The starting design was a 63-residue helical minibinder that lay against a DUF4326 domain-containing protein from Pseudonocardiaceae.

Target sequence: MLAGDAVVVNVRKSGPHKHLVPWLASAGLLSYVGHAGNRHSWPQSDFANPYVREAKVDRQAMLRHYRDYLRGRDDLLDRLRAGELDGMALGCWCAPQPCHAEVLLEHAGSRA

Starting binder sequence: MSAPKKILIILIKTYIRIKNLVDRNPSSVSSDILKLMKKIEKILDKGEKEVDKLEEEEKKRNQ

Predicted starting complex, target first:
Amino acid sequence: MLAGDAVVVNVRKSGPHKHLVPWLASAGLLSYVGHAGNRHSWPQSDFANPYVREAKVDRQAMLRHYRDYLRGRDDLLDRLRAGELDGMALGCWCAPQPCHAEVLLEHAGSRA
Amino acid sequence: MSAPKKILIILIKTYIRIKNLVDRNPSSVSSDILKLMKKIEKILDKGEKEVDKLEEEEKKRNQ
């Protein structure tokens, strides 16, 4: 049960999860969900947040907009239902602050 | 996947969830909880090395 739940990690090399992220990545448990052009040279994620600028002004509005955006992306919802992110550490840049990865968690499993 | 690795992954994920909550509201937890979290982080680092060692040993036996 809890082993199958996804979590959100901050992938910043000096961030709060810096000692865990490299191991999770080497173990095949890290799914990056952000934009290309990052310090890890990771490619664009299809799950990336199109409302990054809004997060700096109104984070709660950004979360609502990403949730609505994701509801309209049946292709992404199909991948989530297929388990693409199940049990993974979802890599983003915002933790501990909530980000679009928290919304992805809602679809990666049954959550209230 | 080995049982030690499955256990470590559970512990790491649980720790991450707790750390995210604590870091979001650090004044909401006692100093004892903060001390415990530091101890857990060190244990997880050791666990990572032990699991990696066990996997290397298993690979050699299964060549």
């Amino acid at each position: 049960m809890l082993a199958g739940d996804a979590v959100v990690v901050n992938v910043r090399k000096s961030g709060p999860h810096k000692h865990l992220v490299p191991w999770l990545a080497s173990a095949g448990l890290l799914s990056y969900v952000g934009h290309a052009g990052n310090r890890h040279s990771w490619p664009q994620s299809d799950f990336a947040n199109p409302y990054v600028r809004e997060a700096k002004v109104d984070r709660q509005a950004m979360l609502r907009h990403y949730r609505d955006y994701l509801r309209g992306r049946d292709d992404l919802l199909d991948r989530l239902r297929a388990g693409e992110l199940d049990g993974m550490a979802l890599g983003c840049w915002c933790a501990p602050q909530p980000c679009h990865a928290e919304v992805l968690l809602e679809h990666a499993g049954s959550r209230a | 996947m080995s049982a030690p690795k499955k256990i470590l992954i559970i512990l790491i994920k649980t720790y991450i969830r707790i750390k995210n909550l604590v870091d979001r509201n650090p004044s909401s937890v006692s100093s004892d909880i903060l001390k415990l979290m530091k101890k857990i982080e060190k244990i997880l680092d050791k666990g990572e090395k032990e699991v990696d060692k066990l996997e290397e040993e298993e690979k050699k036996r299964n060549q």

The binder's first helix made most of the contacts. Its K5, L8, I9, I12 and Y15 met a target helix bearing L20, W23 and L24, while its K13, I16, R17 and N20 lined the target's V7 to V9 strand and nearby residues. Farther along, binder D23 and R24 reached the target loop at P96, and R24 formed a salt bridge with target E102. From the second helix, binder E48 and D52 also met target W23.

All structures and outcomes here were computed, with each verdict resting on a predicted interface and not on an experiment. Each candidate carried one binder edit and was compared with the best design so far.

The first candidate, K5M, replaced a first-helix lysine that rested against target W23. Computed binding went down. Methionine still met the tryptophan, but binder I12 lost touch with target L24. The lysine's charge may have suited this spot near the end of the helix, though the contacts gave no clear explanation.

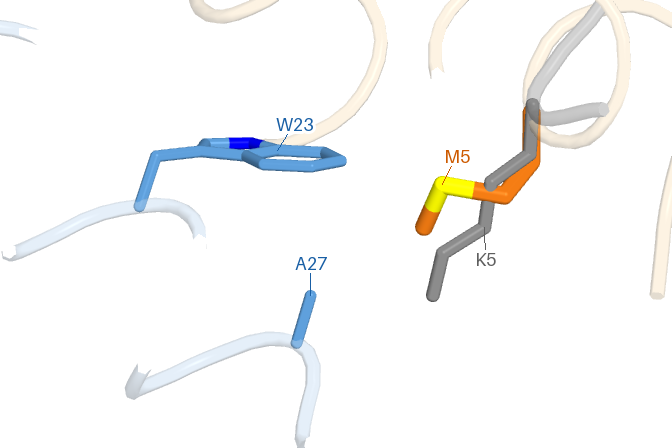
Binder edit K5M beside target W23 and A27, with the old side chain in gray, the new one in orange and target residues in blue. Here and below, any dashes link polar atoms that lie close in one sampled model; the description keeps to bonds found in a majority of the models.

D52I changed the second-helix aspartate that hydrogen-bonded to target W23. This candidate scored far below the starting design, and the prediction could no longer place the binder reliably. An isoleucine side chain cannot accept a hydrogen bond from the tryptophan's ring NH, so the edit probably removed a polar anchor.

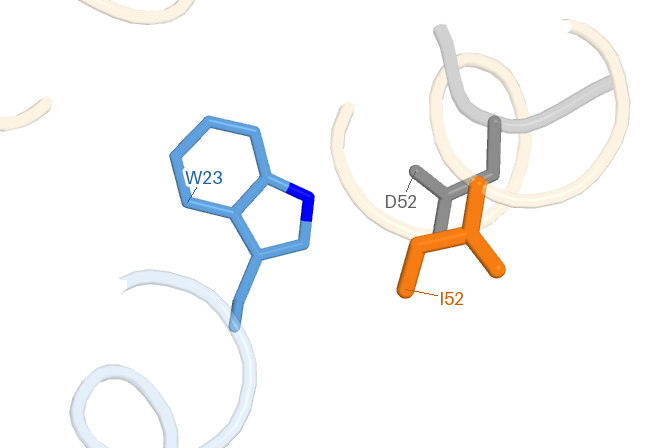
Binder edit D52I near target W23.

In the first helix, K13P replaced a lysine that lay against target V7 and hydrogen-bonded to the backbone of target A3 and G87. The edit was predicted to be damaging. Proline touched target L2 and V7 but made neither hydrogen bond. Although some contacts appeared elsewhere, binder K5 and I9 came away from target W23, and I9 also left target L29. Proline lacks a backbone NH and may have distorted the helix.

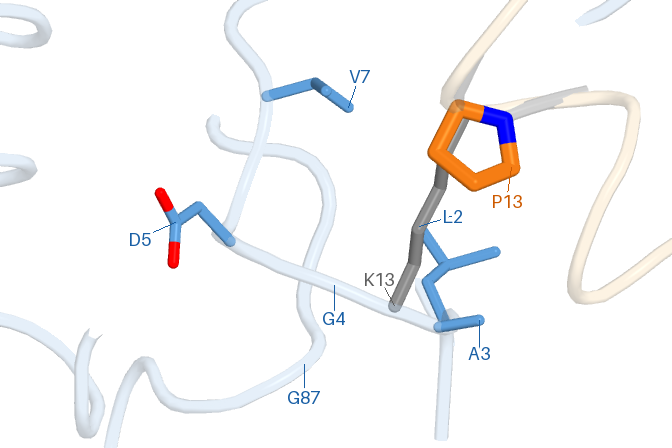
Binder edit K13P among target L2, A3, D5, V7 and G87.

D52E lengthened the binder's hydrogen-bond partner for target W23 by one methylene while keeping its charge. Predicted binding was reduced. Glutamate only grazed the tryptophan, without the hydrogen bond, and binder I12 lost target L24. Taken with the isoleucine result, this suggested that the position needed an acceptor at just the reach of aspartate.

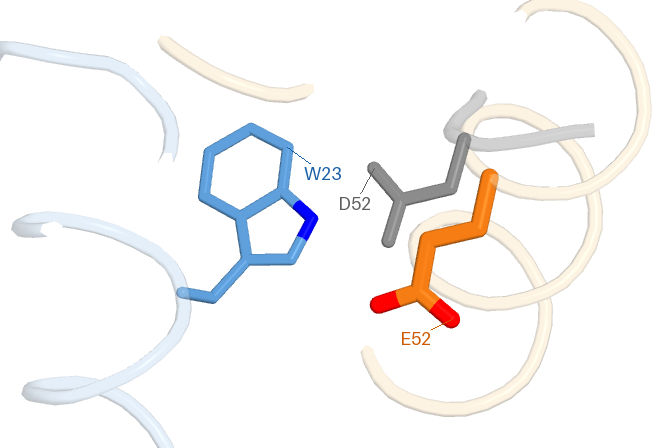
Binder edit D52E near target W23.

L44E put an acid in place of a second-helix leucine that brushed target L20. It came out behind in the prediction. The glutamate found no lasting partner on the target, while binder I12 lost target L24 and binder I16 lost target H17. A charge was probably a poor neighbor for the nonpolar groups around target L20.

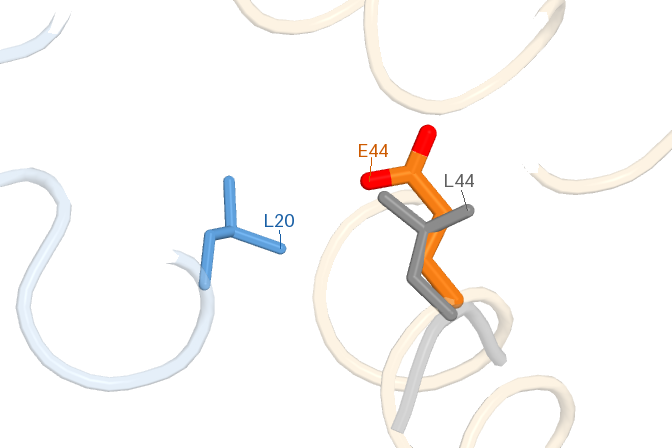
Binder edit L44E near target L20.

L44I exchanged the same leucine, at the fringe of target L20, for its isomer. Computed binding went up, and this candidate became the best design so far. Isoleucine also made only a glancing contact, and binder I12 actually lost its contact with target L20, so the contacts did not explain the gain. The two edits at this position hinted that both nonpolar character and shape mattered.

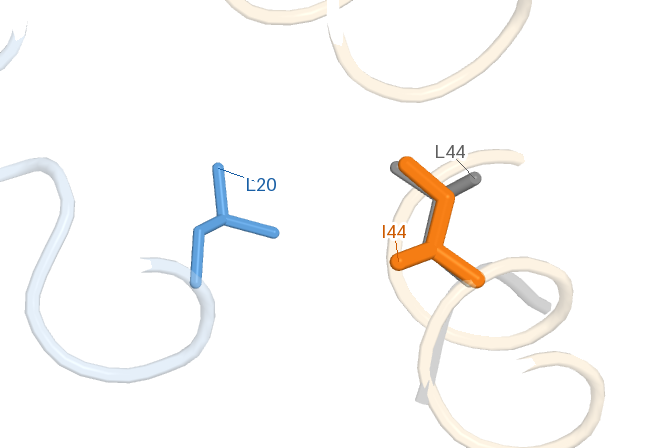
Binder edit L44I near target L20.

With I44 now in place, K13F replaced the lysine that touched target A3 and V7 and hydrogen-bonded to the backbone of target A3 and G87. Predicted binding was essentially unchanged, and the edit was not kept. Phenylalanine lay across target V7, G87, M88 and A89, while binder I12 lost target L24. The ring's packing may have made up for the missing hydrogen bonds.

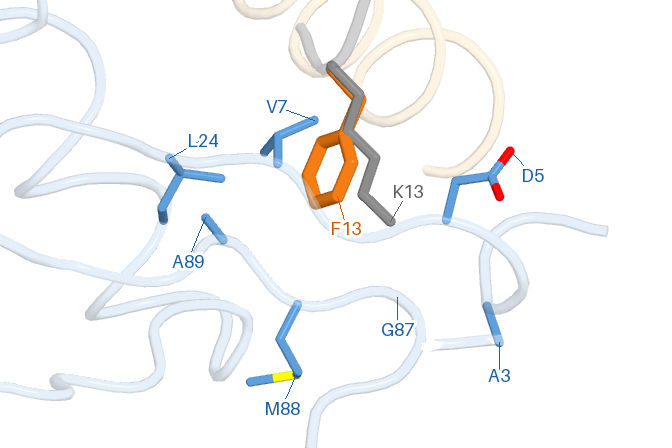
Binder edit K13F among target A3, V7, G87, M88 and A89.

K13W put a still larger ring in place of that lysine and its backbone hydrogen bonds. This edit was predicted to be tolerated, with no clear gain, so lysine stayed. Tryptophan hydrogen-bonded to the backbone of target D5 and touched target D5, V7, L24, M88 and A89. Binder R17 gained a salt bridge with target D5, but binder I9 and I12 lost target W23 and L24, respectively. Gains and losses apparently canceled. Since both rings were accepted here, proline's cost more likely came from its backbone geometry or small size than from the lost charge.

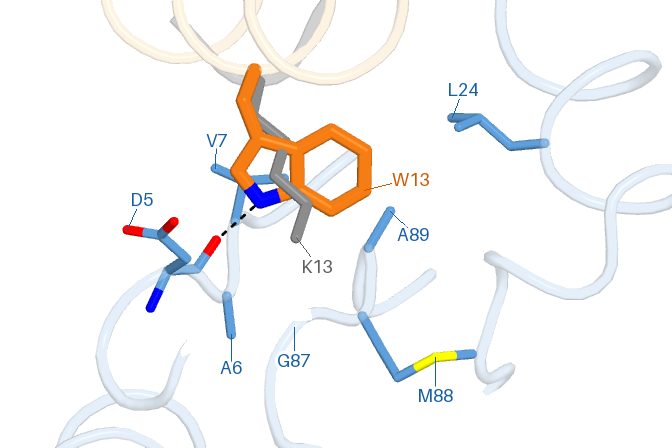
Binder edit K13W among target D5, V7, L24, M88 and A89.

L8A shortened a first-helix leucine that sat against target W23. Computed binding went down sharply, and no dependable bound arrangement emerged. Alanine suits a helix well, so the likelier cause was the loss of nonpolar bulk against the tryptophan's broad ring.

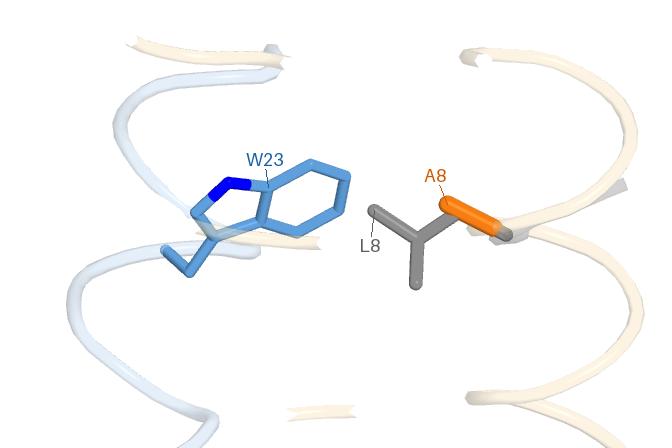
Binder edit L8A near target W23.

Y15N put a small amide where a first-helix tyrosine had covered target L20. The candidate came out far behind in the prediction. Asparagine just skimmed target H17 and L20, and binder N20 lost its hydrogen bond to target H17. New contacts from binder I12 to target L20 and from binder K19 to target H17 did not compensate. The ring had probably both shielded the leucine and steadied the neighboring hydrogen bond, and asparagine is also less suited to a helix.

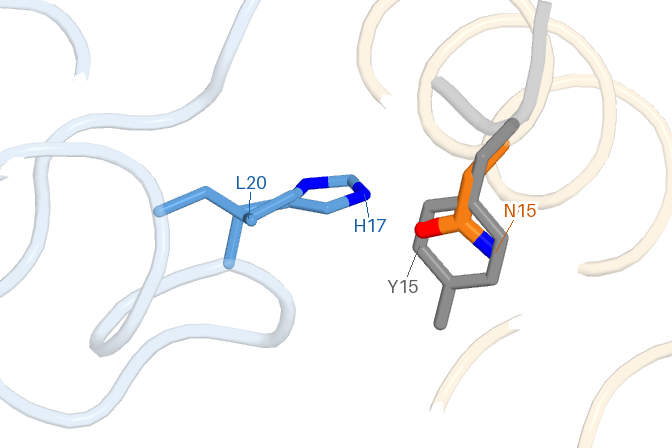
Binder edit Y15N beside target H17 and L20.

N20Y replaced the first-helix asparagine that hydrogen-bonded to target H17 and the backbone of target V8. It scored below the best design so far. Tyrosine reached instead to target P96 and hydrogen-bonded to target E102. Other packing contacts appeared, but binder K13 and R24 lost their hydrogen bonds to the backbone of target A3 and P96, respectively. A compact amide, able to both donate and accept, seemed to fit the strand's edge better than a long ring.

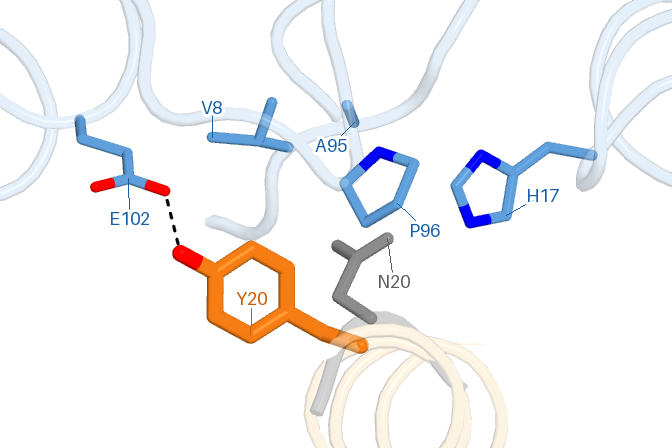
Binder edit N20Y among target V8, H17, P96 and E102.

D23L swapped the first-helix aspartate beside target P96 for a leucine. The prediction put it about level with the best design so far, and it was not carried forward. Leucine touched both target P16 and P96, and binder K19 gained a hydrogen bond to the backbone of target P16. The position apparently accepted either chemistry, and the extra contacts brought no clear benefit.

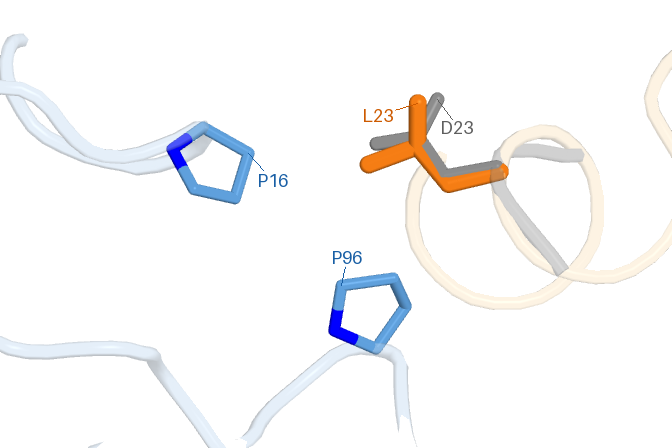
Binder edit D23L beside target P16 and P96.

R17H changed a first-helix arginine that lay along target V7 and hydrogen-bonded to the backbone of target D5. Predicted binding was reduced. The new histidine gave up both contacts and touched target M1 instead. It probably lacked the length and flexibility that let arginine cover the valine while reaching the backbone.

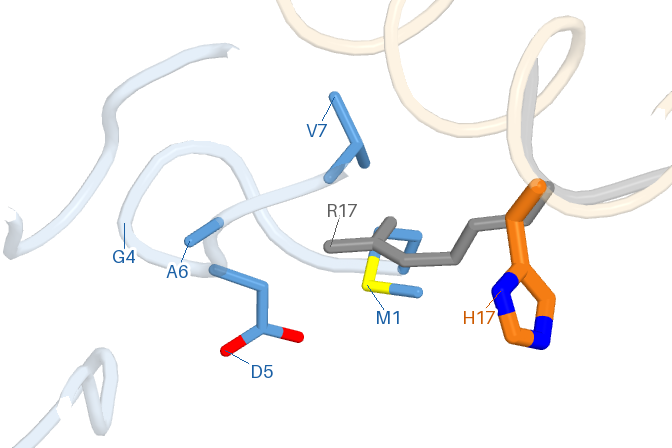
Binder edit R17H among target M1, D5 and V7.

On the second helix, D45I replaced an aspartate that had only faint contact with target H19. The edit was predicted to be advantageous and joined I44 in the best design so far. Isoleucine settled against the histidine. Although histidine is polar, its flat ring can support nonpolar packing, which a short, well-solvated acid was probably less able to provide.

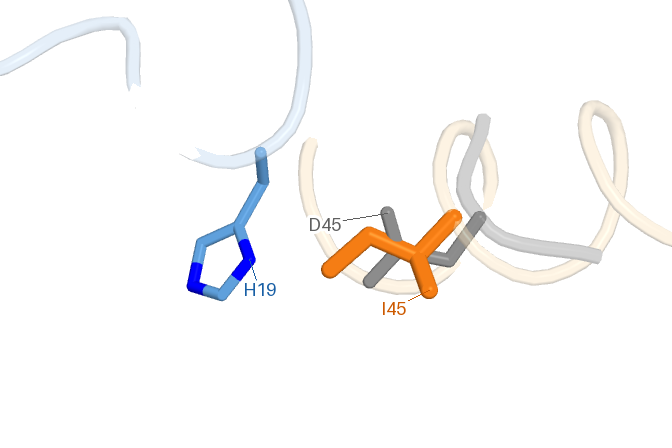
Binder edit D45I beside target H19.

I16V trimmed a methyl group from the first-helix isoleucine that touched target V7, V9 and L20. Computed binding stayed about the same, and isoleucine was retained. Valine kept both contacts on the strand but no longer reached target L20, which suggested that this last contact contributed little.

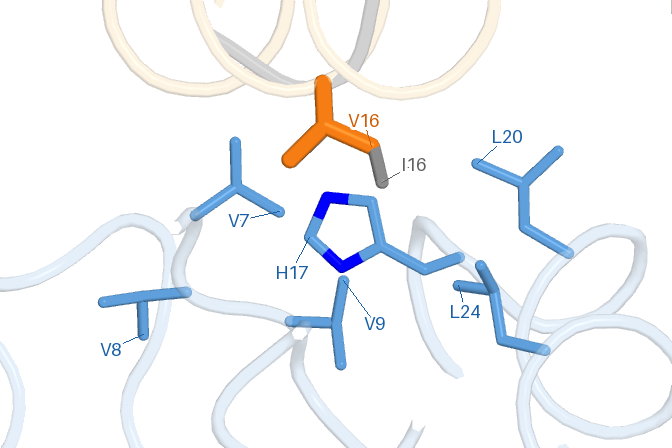
Binder edit I16V among target V7, V9, H17 and L20.

E48F put an aromatic ring in place of the second-helix glutamate that rested on target W23. The candidate fell behind in the prediction. Phenylalanine touched target L20 and W23, and binder I16 gained target H17. However, binder V51 lost its contact with target W23, and binder K13 lost a hydrogen bond that it had by then formed to the backbone of target D5. The rigid ring may have crowded the tryptophan's surroundings and shifted the binder.

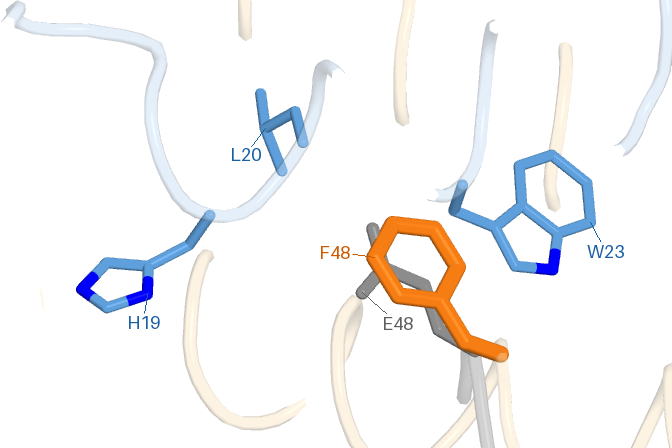
Binder edit E48F beside target H19, L20 and W23.

E41L replaced a second-helix glutamate at the outskirts of target H19. Predicted binding was improved, and the edit was kept. Leucine made a definite contact with the histidine, one helical turn from binder I45. As at that position, a nonpolar side chain probably covered the ring better than an acid had.

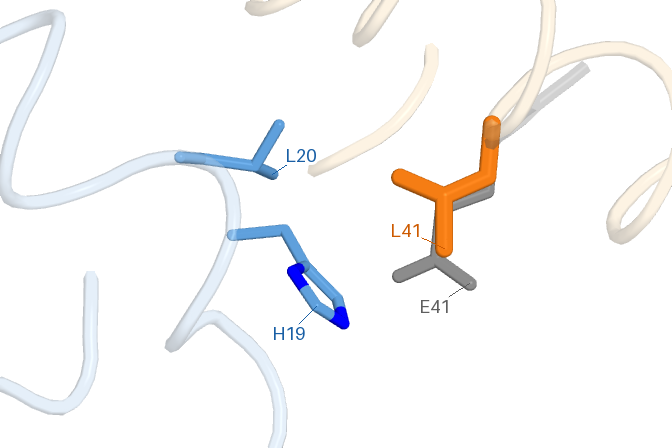
Binder edit E41L beside target H19 and L20.

That candidate was the best overall, carrying E41L, L44I and D45I, all on the second helix. It scored far above the starting design, and its interface was predicted with confidence.

Final binder sequence: MSAPKKILIILIKTYIRIKNLVDRNPSSVSSDILKLMKKILKIIIKGEKEVDKLEEEEKKRNQ

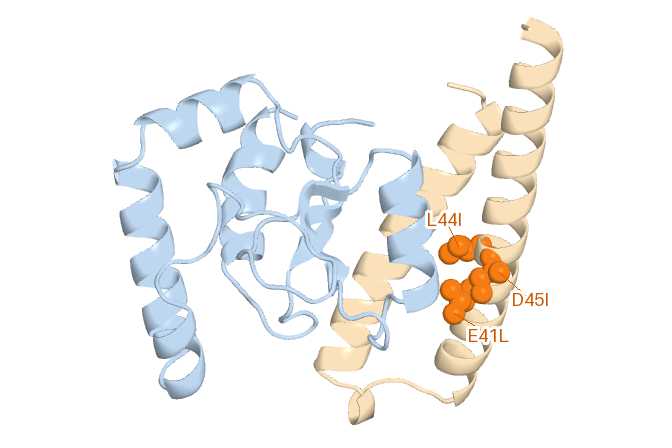
The final complex, with the target in pale blue, the binder in pale orange and the edited side chains L41, I44 and I45 as orange spheres.

For this target, the predictions favored a binder that held W23 with both packing and a hydrogen bond, using a bulky nonpolar residue at binder position 8 and aspartate at 52. They favored the large ring of binder Y15 over target L20 and, along the target's strand, the backbone hydrogen bonds of the long R17 and the compact N20. The predicted gains came from aliphatic residues on the second helix, with leucine at 41 and isoleucine at 45 against target H19, and isoleucine at 44 near target L20.

There was latitude at binder position 13 for lysine or an aromatic ring, at 16 for isoleucine or valine, and at 23 for aspartate or leucine. The predictions argued against shrinking binder L8 or Y15, lengthening D52 or making it nonpolar, and placing proline at 13, histidine at 17, tyrosine at 20 or acids at 41, 44 and 45. Nor did they favor added hydrophobicity everywhere, since methionine at 5 and phenylalanine at 48 both reduced computed binding despite touching target W23.